The target is a bacterial Knr4/Smi1-like domain-containing protein.

Target sequence: MLDNKIILEKLNIKKESKFYEYFSKYSGFDNEQEGYDEVYSLDEILADNDSDCYWCDEFPDIQKKYLKISSIEGEGSYFYSISDDAVYDVSWNEMDDLMSGNLKPRWESFSSFERELNGES

Starting minibinder sequence: SVDIDYELEKFEKEMVDIVIKHFKDKKKAFRELKAAKKRVLKIEGLTPEDRIKIKLARTKFMWKLRKVYQ

Predicted complex (target, then binder):
């Protein structure tokens, strides 16, 4: 297992982001709350967003903008925006809308996302 | 230590069998696919790397499955 800061660098995460701040201290999420997709640990994010990405080929340039940060439990996943430090809750039929900028993030900041997933209000 | 390649092969076959059994009932197939993942992750002796491989096998299978139930 790689050090978290090495992974963050490999994923091109902005050092000023809340994503970077969180994953500098923690490796994952509890995933105990019902009603949410299973959110990846940092090691799982690295593994599922590798350059040999099975889900990426259908969406040109997606790896420049987004990381998939949840497993596929049904018909979609959570996607983290590298530029906006925001999290989208995206069904596969909404992926073109995500790429064209026609979706709004479900969480406008990563800090809002992590607080909600960790059971904080 | 666990033979992770053997366990992954078994898991992938089980996931296919679940879909074949429930090809007209997406909700039941998804429910059983989730249960199968939980059971396989409870195998004793899995390393952290093994657990990642199992989770990725499951999510990769779900990616393939998105076209089956349309």
């Amino acid at each position: 297992m790689l050090d978290n800061k090495i992974i963050l660098e490999k994923l091109n995460i902005k050092k000023e982001s809340k994503f970077y701040e969180y994953f500098s201290k923690y490796s994952g999420f509890d995933n105990e709350q019902e009603g949410y997709d299973e959110v990846y640990s940092l090691d799982e994010i690295l593994a599922d967003n590798d350059s040999d990405c099975y889900w990426c080929d259908e969406f040109p340039d997606i790896q420049k903008k987004y990381l998939k940060i949840s497993s596929i439990e049904g018909e979609g996943s959570y996607f983290y925006s590298i530029s906006d430090d925001a999290v989208y809750d995206v069904s596969w039929n909404e992926m073109d809308d995500l790429m064209s900028g026609n979706l709004k993030p479900r969480w406008e900041s990563f800090s809002s996302f992590e607080r909600e997933l960790n059971g904080e209000s | 230590s666990v033979d992770i390649d053997y366990e992954l092969e078994k898991f992938e076959k089980e996931m296919v069998d679940i879909v074949i059994k429930h090809f007209k009932d997406k909700k039941k197939a998804f429910r059983e696919l989730k249960a199968a993942k939980k059971r396989v992750l409870k195998i004793e002796g899995l390393t952290p790397e093994d657990r990642i491989k199992i989770k990725l096998a499951r999510t990769k299978f779900m990616w393939k499955l998105r076209k089956v139930y349309q």

All structures and effects on binding described here are computed, and are plausible estimates rather than measurements.

In the first trial, the binder edits T59F/W63N give much weaker computed binding. In helix 3 of the starting design, T59 lies against target S71 and I72 and hydrogen-bonds to the I72 backbone, while W63 rests among target Y54, W55, E58, F59, I72 and W92. The variant cannot be placed reliably on the target. Crowding at 59 or the loss of the large ring at 63 could be responsible, and the starting design remains the best so far.

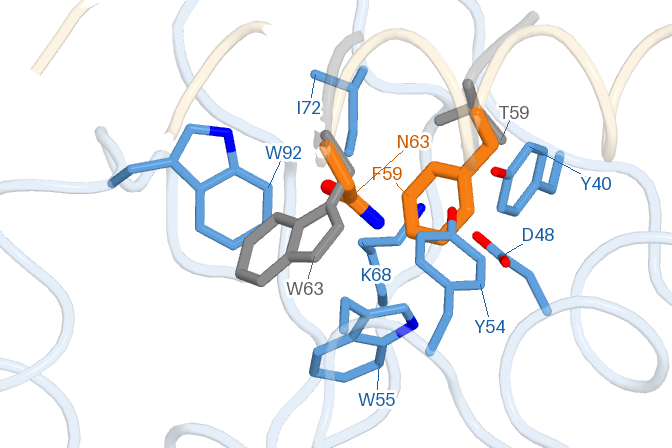
T59F/W63N laid onto the earlier design's pose near target Y54, W55, I72 and W92, with old side chains gray, new ones orange and target residues blue. Dashes in these pictures mark polar contacts in a single prediction; some don't hold up in repeat predictions, and the text doesn't count them.

T59D/K67F can be called a predicted winner over the starting design. D59 keeps the threonine's contacts and adds a hydrogen bond to target Y40 and a salt bridge to target K68, despite sitting near the like charge of target D48. F67 only grazes target E58. The new polar contacts may explain the gain, although the edits are not separated. Both are carried forward.

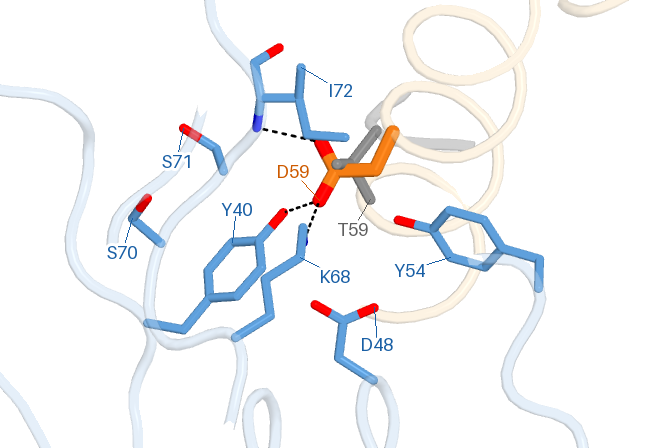
T59D among target Y40, D48, K68, S71 and I72.

For the K34N/I52R variant, predicted affinity falls steeply relative to the best design so far. Position 34, in helix 2, hardly reaches target E73 with either side chain. In helix 3, I52 lies against target D43 and E44, whereas R52 touches E44 and A47 and forms no salt bridge. Binder L56 also leaves target A47 and D48 for Y54. Even beside acidic residues, arginine appears a poor substitute for a compact nonpolar side chain.

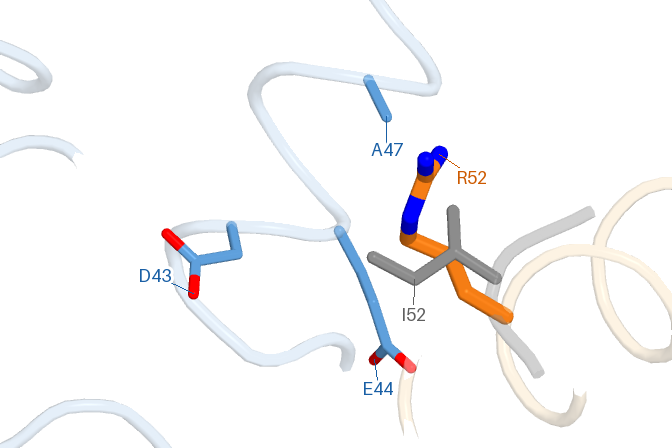
I52R beside target D43, E44 and A47.

Introduced into the best design so far, K34N/M62I produces a loss in modelled binding. M62, in helix 3, lies against target I72 and G74; isoleucine keeps I72 but trades G74 for W92. Helix 2 loses contacts too, from binder F30 to target E75 and from binder K37 to target E73. A branched side chain may follow this target loop less well than flexible methionine, though N34 could contribute.

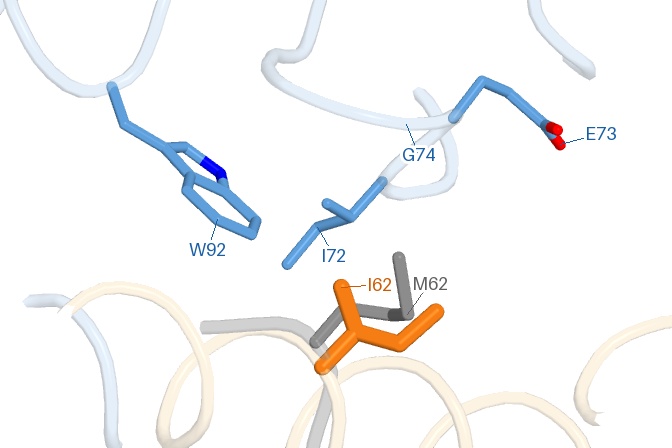
M62I near target I72, E73, G74 and W92.

With D50Q/K64D, the binder is predicted to bind more tightly. Neither helix 3 position has a lasting target contact before or after. Elsewhere, binder K37 gains a hydrogen bond to target S71, and binder D59 moves away from both target D48 and K68, giving up a repulsion and a salt bridge. The contacts offer no clear explanation for the gain. Both edits are carried forward.

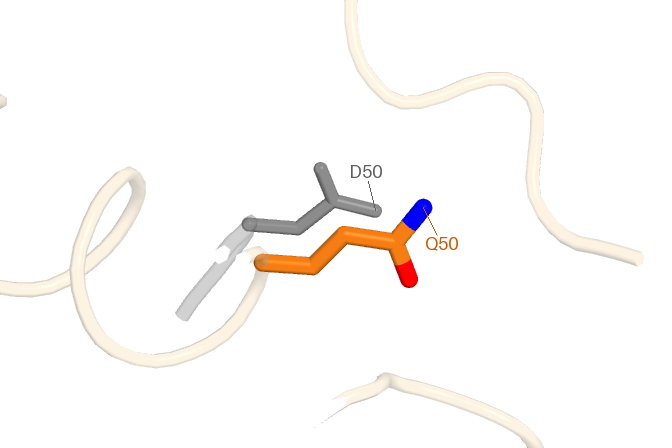
D50Q, with no target residue close enough to be drawn.

According to the prediction, E12R/R51K makes the binder no better or worse at holding the target. Position 12 in helix 1 and position 51 in helix 3 stay out of steady contact, which probably explains why even a charge reversal passes unnoticed. Neither edit is kept.

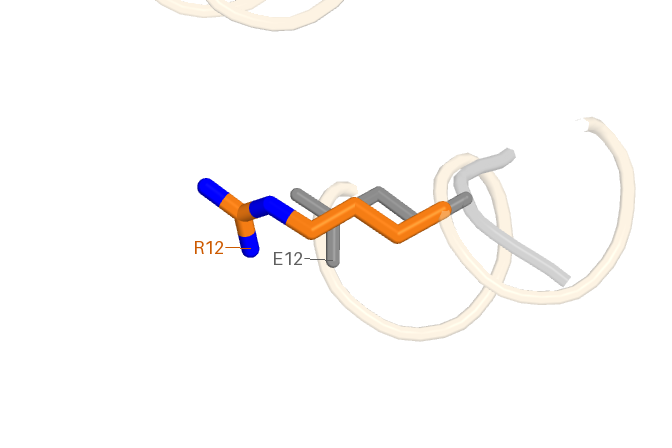
E12R, with no target residue near enough to show.

Computed binding is essentially unaltered by H22N/K38N. Neither the loop position 22 nor the helix 2 position 38 engages the target. Binder P48 and L56 pick up contacts with target M1 and Y40, respectively, while binder K37 loses its hydrogen bond to target S71. These shifts have no evident net effect, and the pair is set aside.

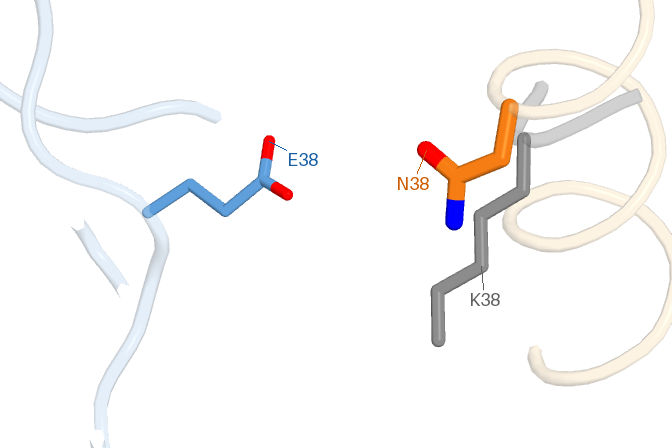
K38N near target E38.

E12R/W63P counts as a heavy loser for predicted binding. Since E12R was part of a neutral pair, suspicion falls on the proline. P63 still touches target Y54, W55 and W92 and reaches I72, but it loses target F59 and offers far less surface than tryptophan. Lacking a backbone amide hydrogen, it may also distort helix 3. New hydrogen bonds from binder K60 and D64 to target D52 and Y54, respectively, do not rescue it.

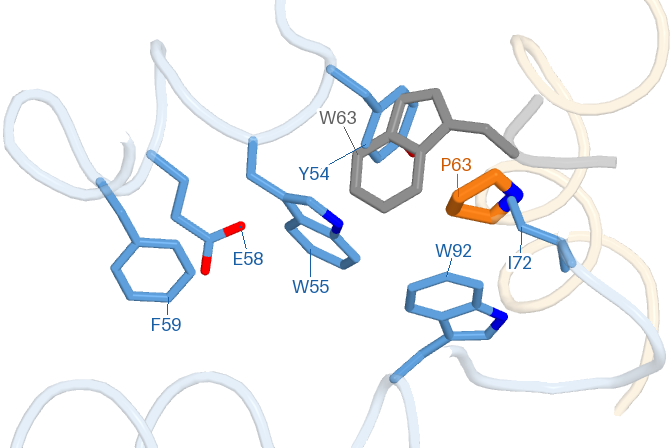
W63P among target Y54, W55, F59, I72 and W92.

For the H22N/R58H variant, predicted affinity stays about level. R58, in helix 3, hydrogen-bonds to the backbone of target I72, which the shorter histidine only brushes. Meanwhile, binder M62 gains contact with target E73, and binder D59 returns to target K68 and D48. The arginine's hydrogen bond seems dispensable, but the variant is not adopted.

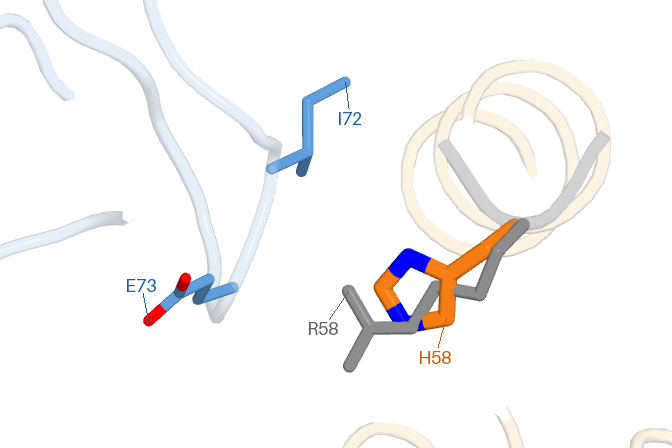
R58H beside target I72 and E73.

Added to the best design so far, F30L/L56I brings a loss in computed binding. The ring of F30, in helix 2, covers target G74 and E75; leucine loses both and scarcely reaches E73. In helix 3, I56 keeps the leucine's contact with target A47 but exchanges D48 for Y54. A broad ring plausibly suits the exposed backbone at a glycine, although either edit could account for the loss.

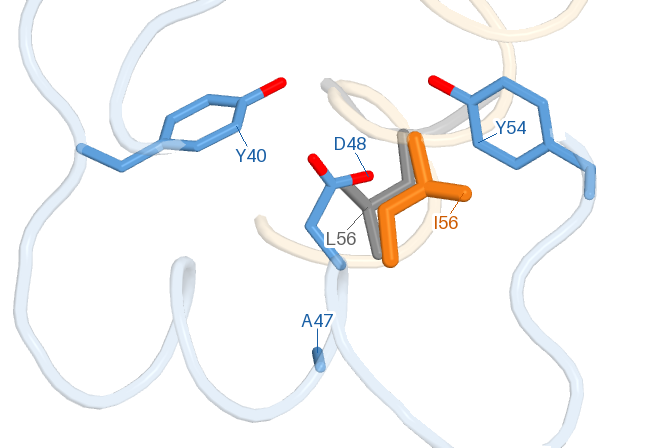
L56I near target Y40, A47, D48 and Y54.

With K27E/R58H, the modelled hold on the target tightens. H58 again gives up the hydrogen bond to target I72, and position 27, in helix 2, has no steady contact in either form. Binder K34 and M62 both settle against target E73. Because R58H was neutral alongside H22N, K27E may supply the difference, perhaps indirectly through the placement of helix 2. Both edits are carried forward.

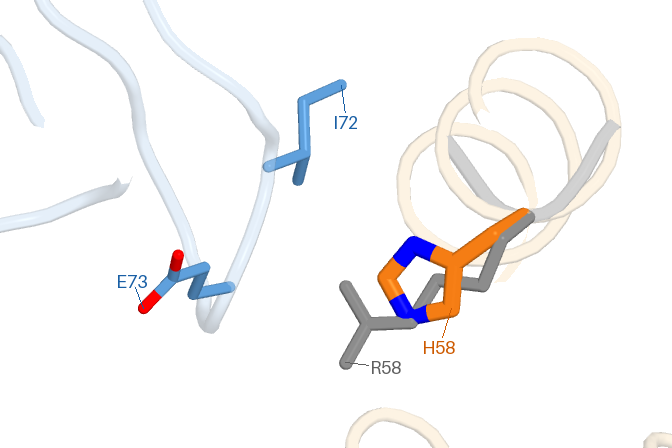
R58H next to target I72 and E73.

The prediction is that K26E/K60A makes the binder worse at holding the target. K26, in helix 2, lies against target E75 and forms a salt bridge with it, whereas glutamate puts two negative charges together. In helix 3, A60 retains the lysine's contact with target Y54. The charge reversal is the likelier cause, though the smaller side chain at 60 may also matter.

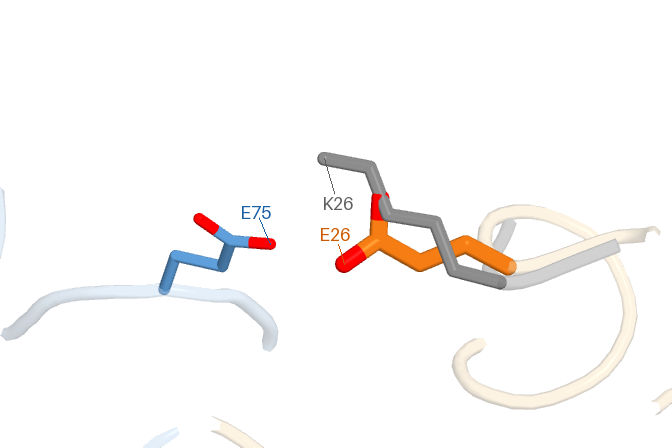
K26E beside target E75.

Computed for K34Q/Y69F, binding is about the same as in the best design so far. Glutamine preserves the packing of K34 against target E73 but not its salt bridge, and the binder's loop residue 69 loses only a glancing contact with target E75. Reach may matter more than charge at 34. The edits are not retained.

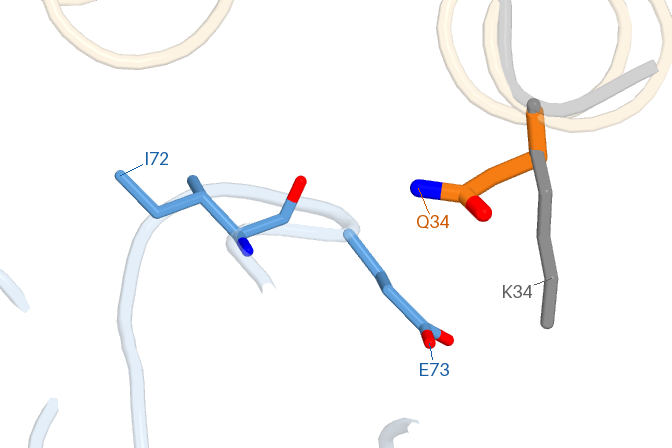
K34Q near target I72 and E73.

L56I/W63P is, by prediction, a loser by a wide margin. Here I56 preserves contact with target A47 and D48, while P63 touches only target Y54 and I72, abandoning W55, F59 and W92. Binder K34 and M62 also stop packing against target E73. Both proline variants at 63 fare very poorly, which points to the tryptophan, and an intact helix around it, as central to the interface.

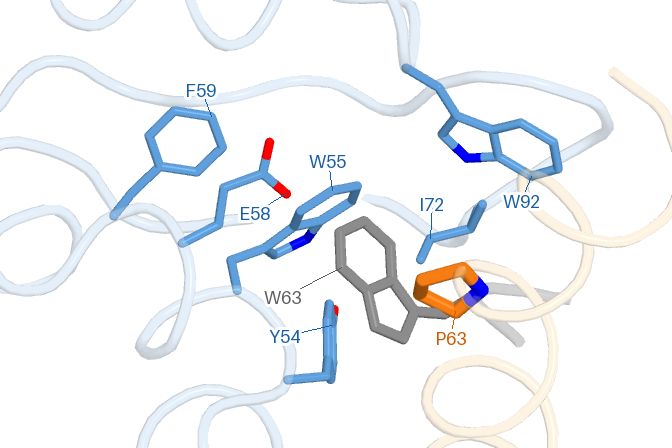
W63P with target Y54, W55, F59, I72 and W92.

For the K26L/Q70N variant, expected affinity falls. Leucine cannot form the salt bridge from K26 to target E75 and hardly touches that residue, while the binder's terminal position 70 makes no steady contact either way. No repulsion is introduced this time, which suggests that the lysine's contact is useful in itself.

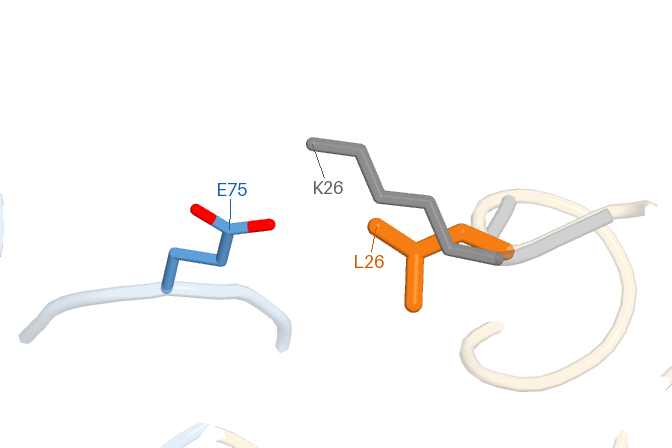
K26L beside target E75.

Placed in the best design so far, E49D/K60P produces a predicted loss in binding. Early in helix 3, E49 lies against target M1, which the shorter aspartate nearly loses. P60 still meets target Y54, but binder M62 loses target G74, and binder K34 trades its salt bridge to target E73 for a hydrogen bond to that residue's backbone. A proline within helix 3 may disturb these contacts, although its effect is not isolated.

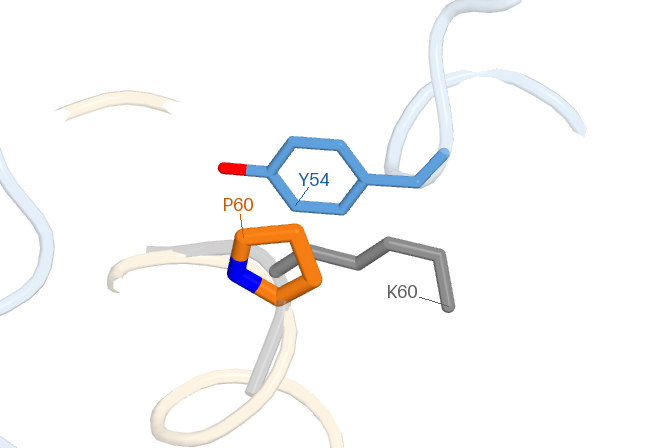
K60P against target Y54.

With I52T/M62L, the binder is predicted to bind more loosely. The smaller, more polar T52 keeps target E44 but loses D43, and L62 keeps target I72 and E73 but loses G74. Each edit removes a contact, so either may be responsible. Both branched replacements tried for M62 miss G74, suggesting that methionine's length and flexibility suit this loop.

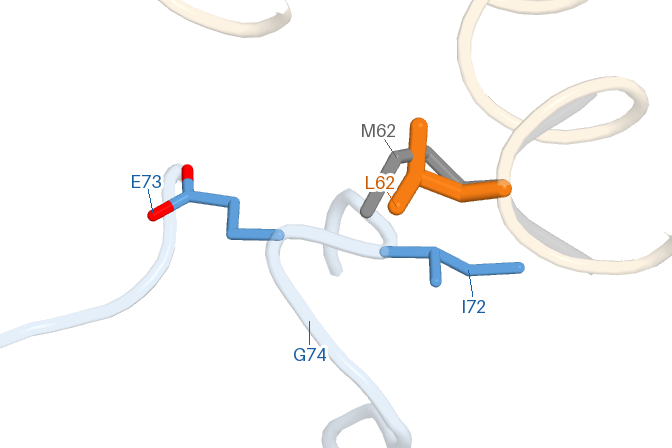
M62L near target I72, E73 and G74.

According to the prediction, D59G/R66F leaves the hold on the target about the same. Glycine forfeits the hydrogen bonds from D59 to target Y40 and the I72 backbone. Late in helix 3, F66 gives up the arginine's salt bridge to target E58 but keeps target W92 and adds E75, while binder W63 regains E58. New packing may offset the lost polar contacts, or those contacts may matter less than they appear to. The pair is not adopted.

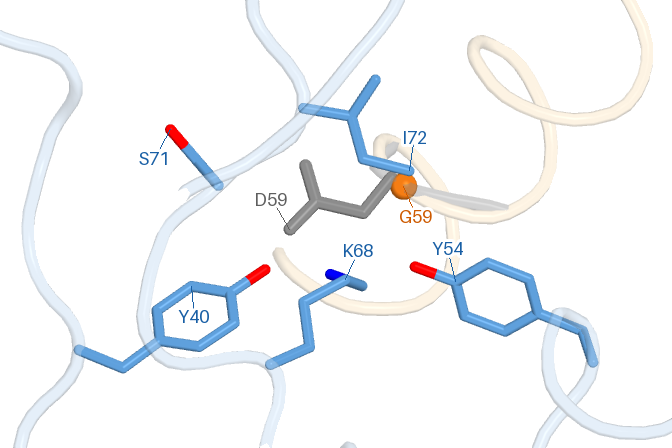
D59G among target Y40, Y54, K68, S71 and I72.

Computed binding is much weaker for K34T/I52N. T34 loses the salt bridge to target E73 and most of its contact there, while N52 loses target D43 and only skims E44. As in the I52R variant, binder L56 leaves target A47 and D48 for Y54. This recurrence suggests that I52 helps seat the beginning of helix 3, although every replacement at 52 comes with a second edit.

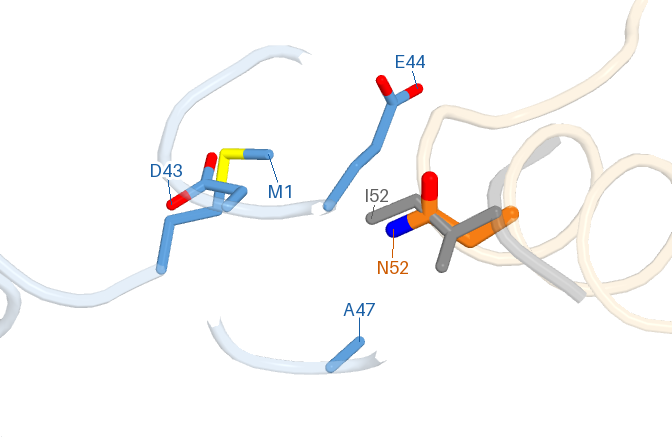
I52N near target M1, D43, E44 and A47.

The best design overall comes from the K27E/R58H trial. It carries K27E/D50Q/R58H/T59D/K64D/K67F, has a confidently modelled interface, and is predicted to bind far better than the starting design.

Final sequence: SVDIDYELEKFEKEMVDIVIKHFKDKEKAFRELKAAKKRVLKIEGLTPEQRIKIKLAHDKFMWDLRFVYQ

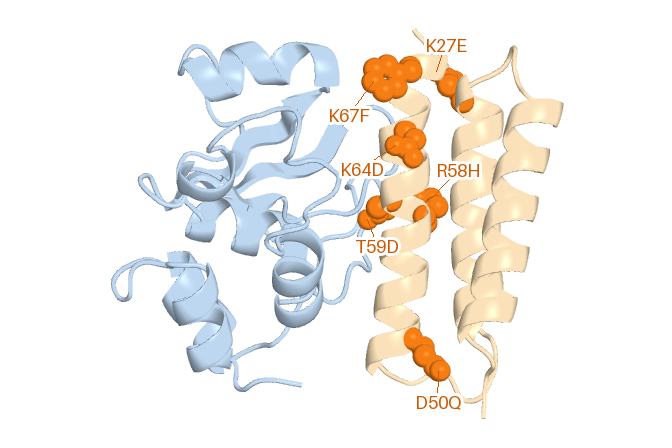
The whole final complex, with the target pale blue, the binder pale orange and side chains that differ from the start as orange spheres.

Against this target, the predictions favor an interface carried by an unbroken helix 3. They favor tryptophan at binder position 63, against target Y54, W55, F59 and W92; a compact nonpolar isoleucine at 52, against target D43 and E44, with L56 beside it on target A47 and D48; and flexible methionine at 62, along target I72 to G74. Aspartate at 59 offers hydrogen bonds to target Y40 and I72, though glycine is tolerated there when paired with F66.

From helix 2, the predictions favor a positive charge at 26 for target E75, an aromatic ring at 30 over target G74 and E75, and a side chain at 34 long enough to lie against target E73. Binder K37, K55 and R66 also pair with acidic target residues, but the first two are never varied and the last appears replaceable. The changes to avoid, with the caution that all are judged in pairs, are proline within helix 3, a small residue at 63, polar or charged residues at 52, branched residues at 62 and loss of the lysine at 26.